# Side-chain requirements for a minibinder against lipoate-protein ligase A

An aspartate on a helix of lipoate-protein ligase A from Bacteroidales, with a histidine, a tyrosine and a leucine for neighbours, marked the site addressed here by a 72-residue minibinder. All structures and outcomes described below were predicted by computation, and none was measured.

Target sequence: MLKVTEYNLPDVELLNHPSHRFMTWIPRQNCIVLGASNRAEEALYAERVEQDAIPVLKRPSGGQTVMLTPGNLLVAVVFAEQTSLQPKVIFHYVNDLIIAAIAGSGIYGLATRGISDISYGNRKISGSSIYRSRNTLLYHAVINVSESASTFEKYLKHPSKEPDYRLGRSHSEFVTSLREIGYPYDVLHLQSAINDSFERELTEE

Starting binder sequence: EPLTKAQERLTALQTRYAPSRAELYRILRFLVRNARKYGRRQKRRVREILEELHDEGVITEDEARRFLDALR

This is the structural model for those sequences.
Amino acid sequence: MLKVTEYNLPDVELLNHPSHRFMTWIPRQNCIVLGASNRAEEALYAERVEQDAIPVLKRPSGGQTVMLTPGNLLVAVVFAEQTSLQPKVIFHYVNDLIIAAIAGSGIYGLATRGISDISYGNRKISGSSIYRSRNTLLYHAVINVSESASTFEKYLKHPSKEPDYRLGRSHSEFVTSLREIGYPYDVLHLQSAINDSFERELTEE
Amino acid sequence: EPLTKAQERLTALQTRYAPSRAELYRILRFLVRNARKYGRRQKRRVREILEELHDEGVITEDEARRFLDALR
């Protein structure tokens, strides 16, 4: 049986110290984050996860299990929960901020697909979810900058729920990376581009 | 940072969003400006958001008209 530990990744700090409207971070190692309703044995190839000593965390928010790697960029933004900002508006807004930042490097054709994905055509680049805590909504996303989809397929079983546009495709068929579609920079360059864009749009009054 | 400062900052952030419509307008202005740069699919998506917000009573008919006009 896999050891599953409590979620304690950097984005939770925004809930405790919201003077900063957003943050980005890059994983130092591979880890798996189960959604609140996911069971490790149903979501993961447990033997492969144990053999490779990959940490497994469980987050309190819903959504599908994800694998985080150093080839990913994590993006988190906080909003007040007040009723004028429905989840669909938040997903589109933050996704469009991310897409605009990437377009500044010459990559076009990204769009929101499904509920909250960023996709290139029919292939997913980024997934996101919203976590609700007291009066705060936390948008957090994982952007696949340079990780091979085979890495995800090695450890993650096919999800029990999927967006309609996935059409039953395997992880290797469904997921792509910014690198694969022509993004010429590394994760650190994307992080800087997103931080600069978000400072202009989210913190300037 | 002292807990009192963090609580004051959080309260100010929540108050600014809750009673103020400034954040909503900033978001809608960005979505419209961004959609004008990227074409008909993006414009259709933003139009649908604006219409839904109006139907739910989040924005007025006059507000929706102004954003829809800017979207064109």
């Amino acid at each position: 049986m896999l050891k599953v530990t409590e979620y304690n990744l950097p984005d939770v700090e925004l809930l405790n110290h919201p003077s900063h409207r957003f943050m980005t971070w890059i994983p130092r190692q591979n880890c798996i984050v189960l959604g609140a309703s996911n069971r490790a044995e149903e979501a993961l190839y447990a033997e492969r996860v144990e053999q490779d000593a990959i940490p497994v965390l469980k987050r309190p928010s819903g959504g599908q299990t994800v694998m985080l790697t150093p080839g990913n960029l994590l993006v988190a933004v906080v909003f007040a929960e007040q009723t004028s900002l429905q989840p669909k508006v938040i997903f589109h807004y933050v996704n469009d901020l991310i897409i605009a930042a990437i377009a500044g490097s010459g990559i076009y054709g990204l769009a929101t697909r499904g509920i909250s994905d960023i996709s290139y055509g029919n292939r997913k680049i980024s997934g996101s979810s919203i976590y609700r805590s007291r009066n705060t909504l936390l948008y957090h996303a994982v952007i696949n900058v340079s990780e091979s989809a085979s890495t995800f397929e090695k450890y993650l079983k096919h999800p029990s729920k999927e967006p309609d546009y996935r059409l039953g495709r395997s992880h290797s068929e469904f997921v792509t990376s910014l690198r694969e579609i022509g993004y010429p920079y590394d994760v650190l360059h994307l992080q800087s581009a997103i931080n600069d864009s978000f400072e202009r749009e989210l913190t300037e009054e | 940072e002292p807990l009192t400062k963090a609580q004051e900052r959080l309260t100010a952030l929540q108050t600014r969003y809750a009673p103020s419509r400034a954040e909503l307008y900033r978001i809608l202005r960005f979505l419209v400006r961004n959609a004008r740069k990227y074409g008909r699919r993006q414009k259709r998506r933003v139009r649908e958001i604006l219409e839904e917000l109006h139907d739910e009573g989040v924005i007025t008919e006059d507000e929706a008209r102004r954003f829809l006009d800017a979207l064109r």

Binder helices 2 and 3 lay against that aspartate, D96, and the surrounding target residues K88, H92, Y93 and L97. Each trial was compared with the reference, meaning the best design up to that point. All substitutions were in the binder.

## Packing against the target helix

Trial 1 introduced F30L, which likely made a poorer binder than the reference. F30, on helix 2, had rested on target Y93, D96, L97 and E201. The leucine variant could not be placed with confidence, perhaps because a smaller side chain covered this broad patch less well than a ring.

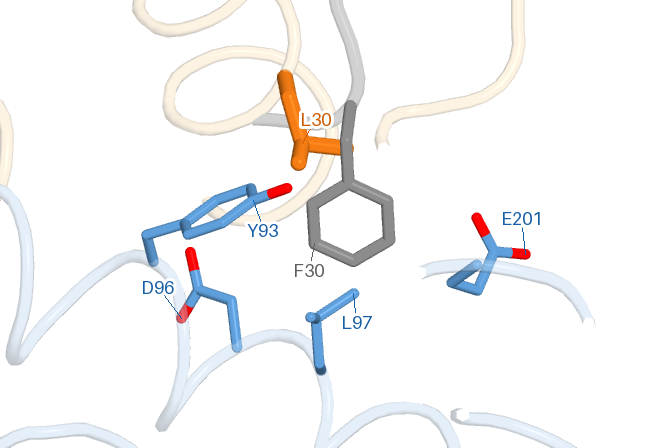
F30L beside target Y93, D96, L97 and E201, with the old side chain in gray, the new one in orange and target residues in blue. Throughout, dashed lines are the polar contacts of just the one model drawn; only those that persist from model to model count as bonds in the text.

In trial 2, I49W appeared detrimental to predicted binding. I49, on helix 3, had packed against target H92, and tryptophan yielded no reliable pose. Its bulky indole may not have fitted the space.

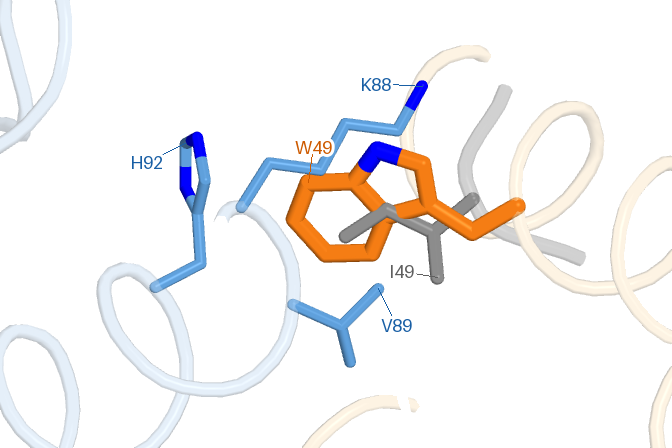
I49W with target K88, V89 and H92.

With L31I included, the binder of trial 3 was expected to outbind the reference, and it became the new reference. On helix 2, leucine had touched target D96, whereas isoleucine met V89, H92 and Y93, plausibly better partners for a hydrocarbon than a carboxylate was. The pose shifted, bringing binder R41 onto target R113 and binder Q42 onto target A111, while binder R33 lost its salt bridge to target E201.

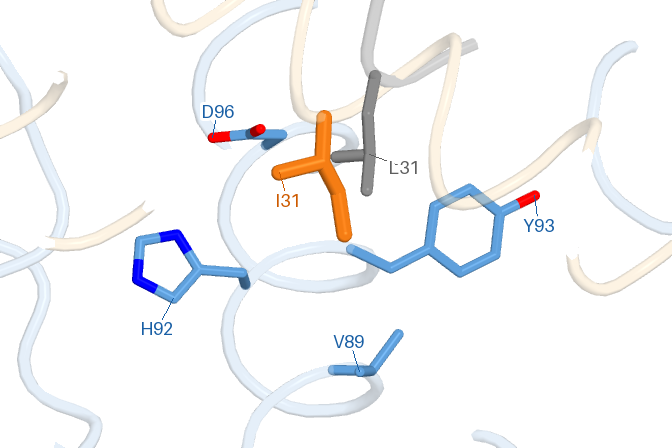
L31I with target V89, H92, Y93 and D96.

## Polar contacts around D96 and K88

With E23R and Y38E together in trial 4, predicted binding weakened sharply. On helix 2, E23 had formed a salt bridge with target R21, and Y38 a hydrogen bond with target D96. No dependable pose emerged. Each substitution could have put like charges together, but their effects were not separable.

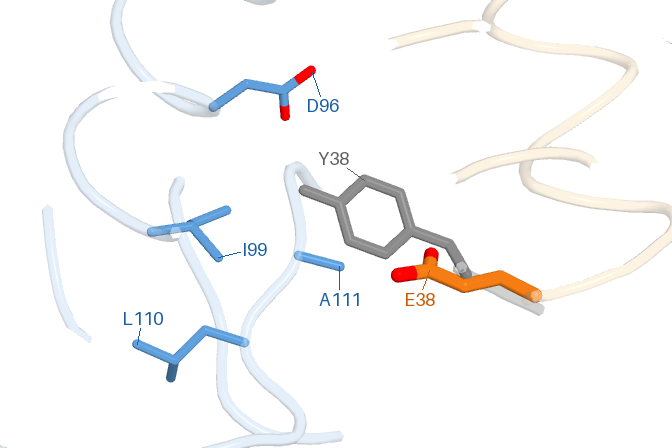
Y38E, with the variant laid onto the earlier pose, near target D96, I99, L110 and A111.

Trial 5 tested R26H, which was likely on par with the reference and was not retained. Arginine at this helix 2 position had made a hydrogen bond to target Y93 and a salt bridge to E204, while histidine only grazed Y93 and E201. The arginine's contacts therefore seemed dispensable.

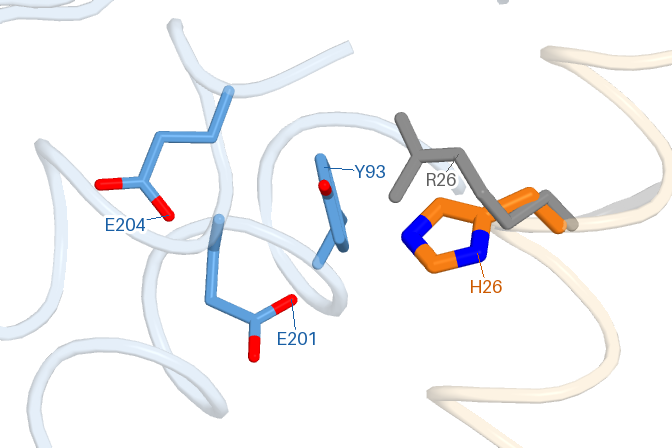
R26H with target Y93, E201 and E204.

In trial 6, E52N appeared highly detrimental to modelled binding. E52, on helix 3, had been paired with target K88. Asparagine, shorter and uncharged, could not supply that salt bridge, and the complex had no trustworthy pose.

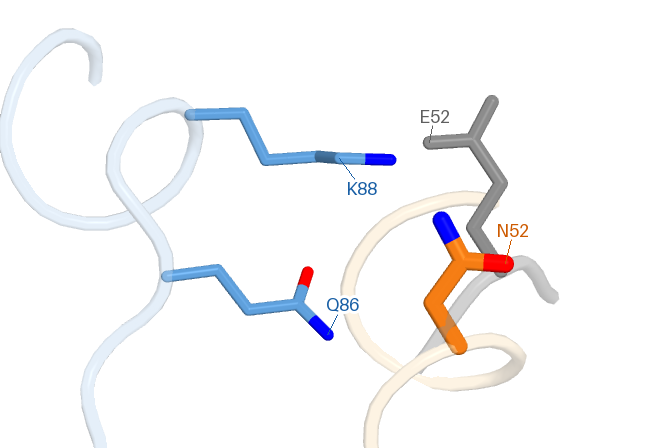
E52N with target Q86 and K88.

Carrying Y38Q, the binder of trial 7 was predicted to outbind the reference, which it replaced. Glutamine preserved the hydrogen bond to target D96 and also packed against A111, suggesting that a slender neutral amide suited this spot better than a phenol. Elsewhere, binder L13 reached target P18, and binder E23 lost its salt bridge to target R21.

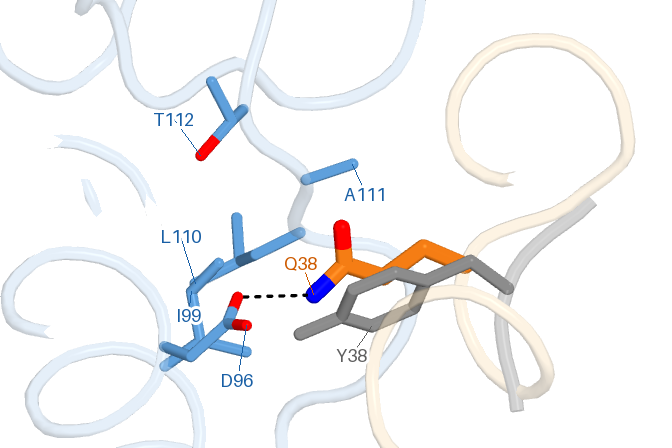
Y38Q with target D96, I99, L110, A111 and T112.

With N34R and I49P in trial 8, computed binding weakened greatly. N34, on helix 2, had lain against target D96, and I49 against K88 and H92. The variant could not be positioned confidently. Proline may have distorted helix 3, although the arginine could also have been responsible.

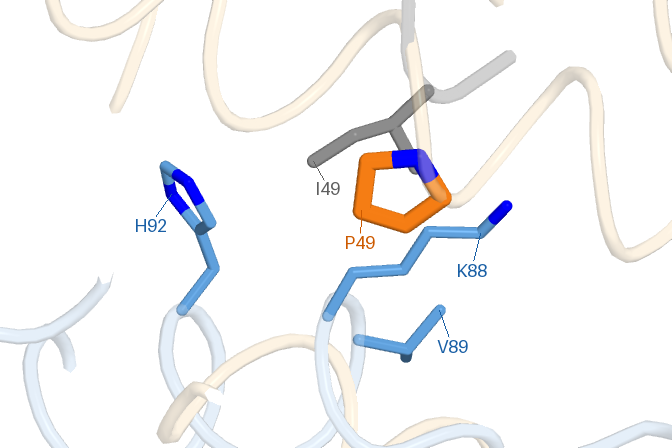
I49P, with the variant laid onto the earlier pose, near target K88, V89 and H92.

Trial 9 introduced E52D, likely giving a much poorer binder than the reference. The salt bridge to target K88 survived, but on helix 1, binder L13 left target P18 and binder Y17 lost target S19 and R21. A shorter acid may have reached the lysine only at the expense of these distant contacts. Together with E52N, this suggested that charge alone was insufficient and that length mattered.

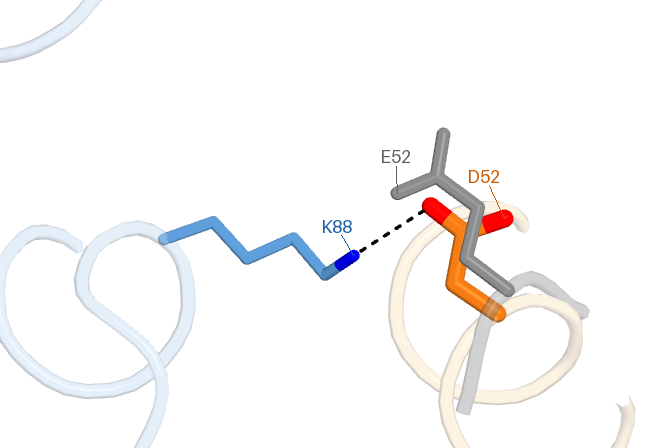
E52D with target K88.

## Helix 2 and its flanking helices

In trial 10, F30V appeared severely detrimental to predicted binding. Valine still touched target Y93 and L97, but no longer D96. The pose shifted, and binder L13 and Y17 lost contacts with target P18, S19 and R21. A restored salt bridge from binder E23 to target R21 and a hydrogen bond from binder N34 to the D96 backbone evidently did not compensate. As with leucine, the side chain was probably too small.

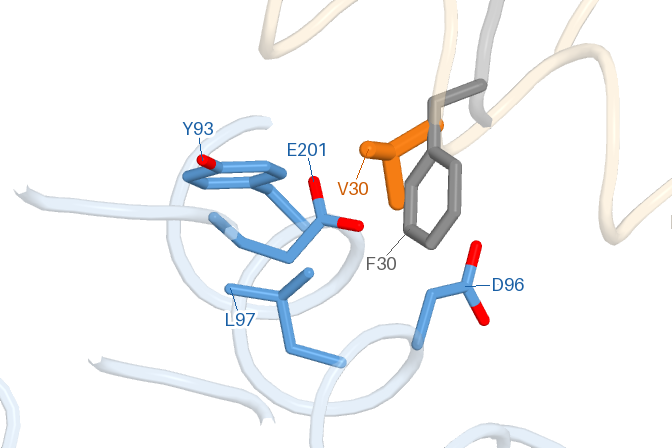
F30V with target Y93, D96, L97 and E201.

With both Y17F and Q42R included, the binder of trial 11 was expected to underperform the reference. Y17 had hydrogen-bonded to the backbone of target S19 and H20 and leaned on R21; phenylalanine, lacking the hydroxyl, only packed against H20, R21 and V78. On helix 3, Q42 had touched target A111 and bonded to the T112 backbone, whereas arginine turned to H92 and formed a salt bridge with D96. Either loss of backbone hydrogen bonding might have explained the decline.

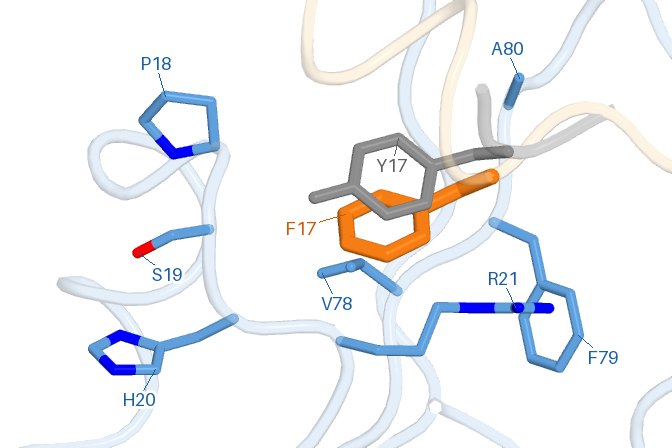
Y17F with target P18, S19, H20, R21, V78, F79 and A80.

With I31V in trial 12, modelled binding weakened drastically. Isoleucine had sat against target H92 and Y93, and removing one methyl group left no credible pose. Since leucine had also been inferior, the position seemed to require both the size and the branching of isoleucine.

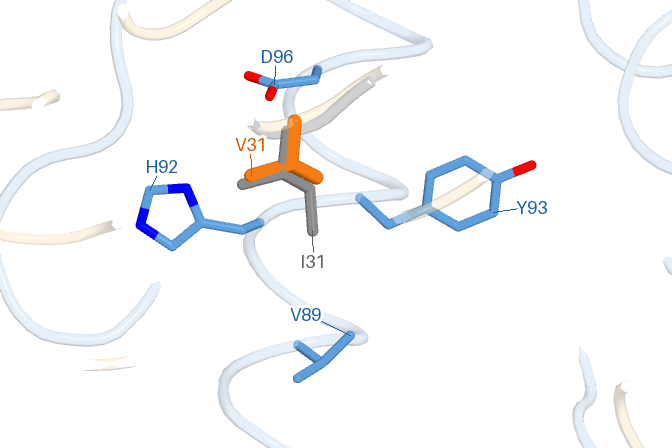
I31V with target V89, H92, Y93 and D96.

Trial 13 combined Q38R and I49F, likely making a far poorer binder than the reference. Q38 had engaged target D96 and A111, and I49 had engaged K88 and H92; the variant's placement was uncertain. An aromatic ring at position 49 may have crowded the interface, as suspected for tryptophan, but neither substitution was isolated.

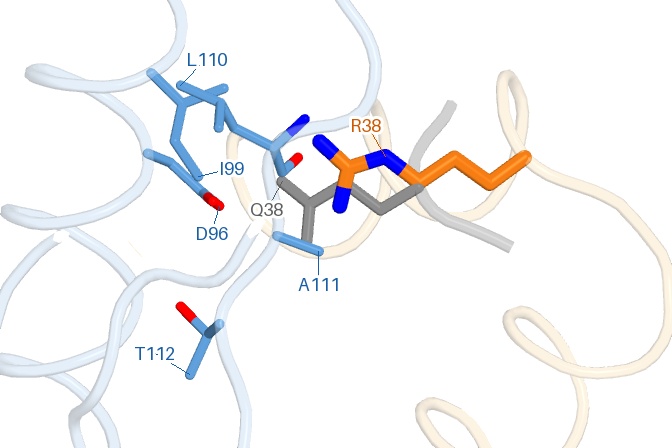
Q38R, with the variant laid onto the earlier pose, near target D96, I99, L110, A111 and T112.

In trial 14, Q38E appeared strongly detrimental to predicted binding. Glutamate gave up target D96 and A111 and merely brushed L110. Binder R45 gained contacts with target T112 and I115, but binder L13 and Y17 lost theirs with target P18, S19 and R21. Because glutamate closely matches glutamine in shape, the probable cause was replacing a hydrogen-bond donor with a negative charge beside D96.

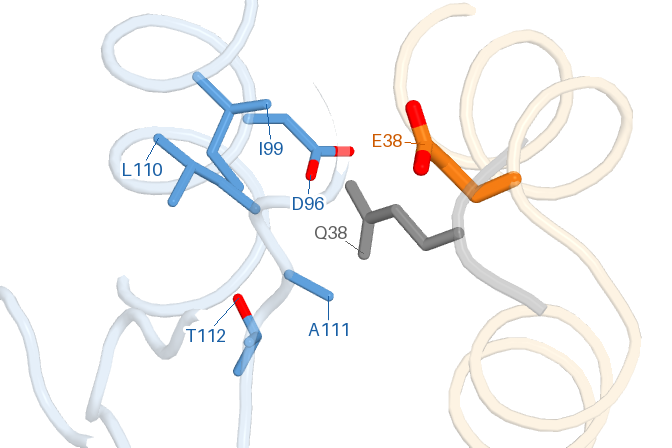
Q38E with target D96, I99, L110, A111 and T112.

## The margins of the interface

Carrying Y17L, the binder of trial 15 was predicted to underperform the reference. Leucine made no lasting contact where tyrosine had held target S19, H20 and R21. The pose shifted and binder L13 left target P18, although binder E23 regained target R21 and binder E52 packed against target K88. Tyrosine's reach and hydroxyl probably helped secure helix 1 to this loop.

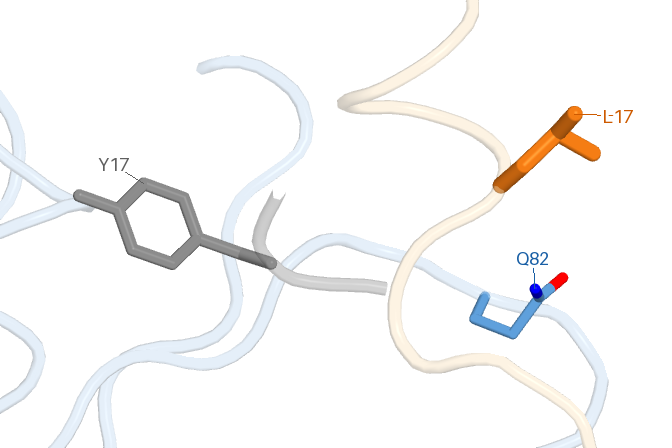
Y17L, with the old binder laid onto the new pose, near target Q82.

With L10I and R41H in trial 16, computed binding weakened. On helix 1, L10 had made no consistent contact, whereas isoleucine touched target R134. On helix 3, R41 had packed against target R113 despite their like charges, and histidine scarcely reached it. These contacts offered no clear explanation.

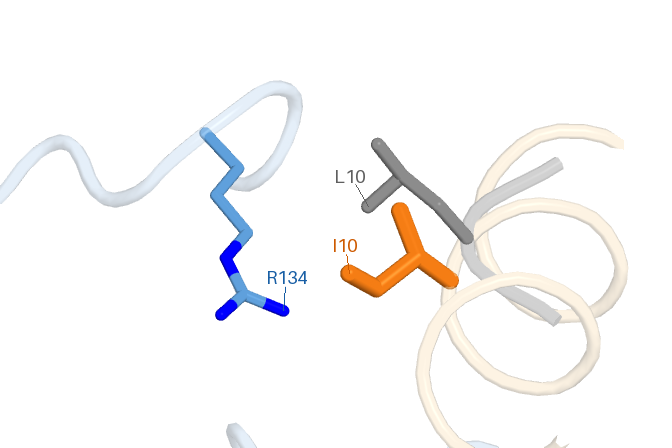
L10I, with the old binder laid onto the new pose, near target R134.

Trial 17 paired R41D with L53A, likely leaving the binder on par with the reference, which was kept. Aspartate made no steady contact in place of the packing on target R113. On helix 3, alanine relinquished target V89 and only grazed Q86. Binder P19 moved from target Q82 to T83, and binder E23 regained target R21. Neither original side chain seemed essential, unless opposing effects cancelled.

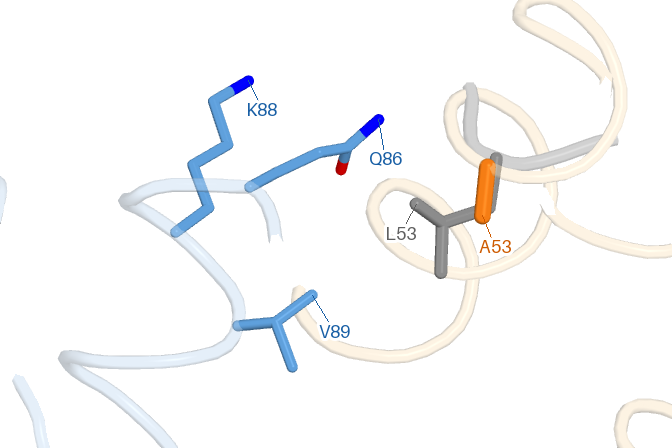
L53A with target Q86, K88 and V89.

In trial 18, A12S and E56K together appeared beneficial to predicted binding, and both were adopted. On helix 1, serine lightly touched target P18, where alanine had had no stable partner. On helix 3, lysine kept glutamate's hydrogen bond to target Q86 but lost its salt bridge to K88. Binder R26 gained a hydrogen bond to the backbone of target E201, and binder Y17 lost one to target S19. The contacts did not readily explain the gain, and neither substitution could be credited alone.

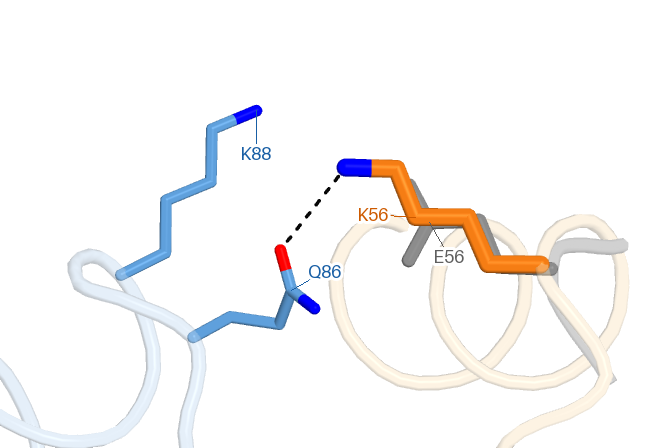
E56K with target Q86 and K88.

## What the target asked of a binder

The best design carried A12S, L31I, Y38Q and E56K. It was predicted to bind far better than the starting design, with a confidently modelled interface.

Final binder sequence: EPLTKAQERLTSLQTRYAPSRAELYRILRFIVRNARKQGRRQKRRVREILEELHDKGVITEDEARRFLDALR

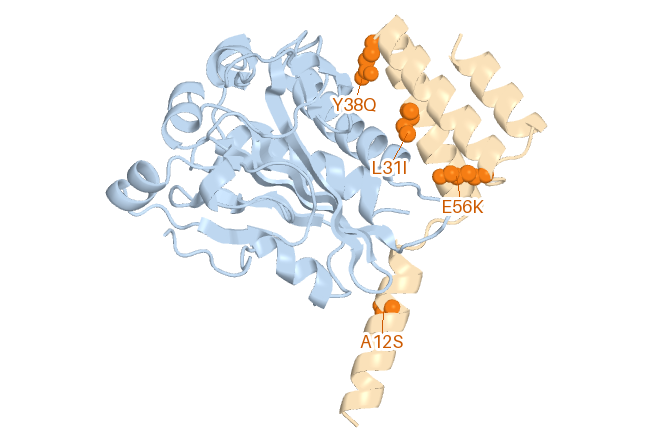
The whole final complex, with the target in pale blue, the binder in pale orange and side chains that differ from the start as orange spheres.

The predictions favored a hydrophobic centre with closely fitted side chains: phenylalanine at binder position 30 over target Y93, D96 and L97, isoleucine at 31 against H92 and Y93, and isoleucine at 49 against K88 and H92. Around it, they favored a neutral hydrogen-bond donor at 38 for target D96, with glutamine the best tried, a full-length glutamate at 52 for target K88, and tyrosine at 17 for the target loop around H20. Binder positions 26, 41, 53 and 56 seemed more permissive, although evidence for all but 26 came from paired substitutions.

The predictions disfavored smaller side chains at 30, 31 or 52, tryptophan at 49, leucine at 17 and an acid at 38. Salt bridges alone were a poor guide, since designs could keep or gain one and still be predicted to bind worse.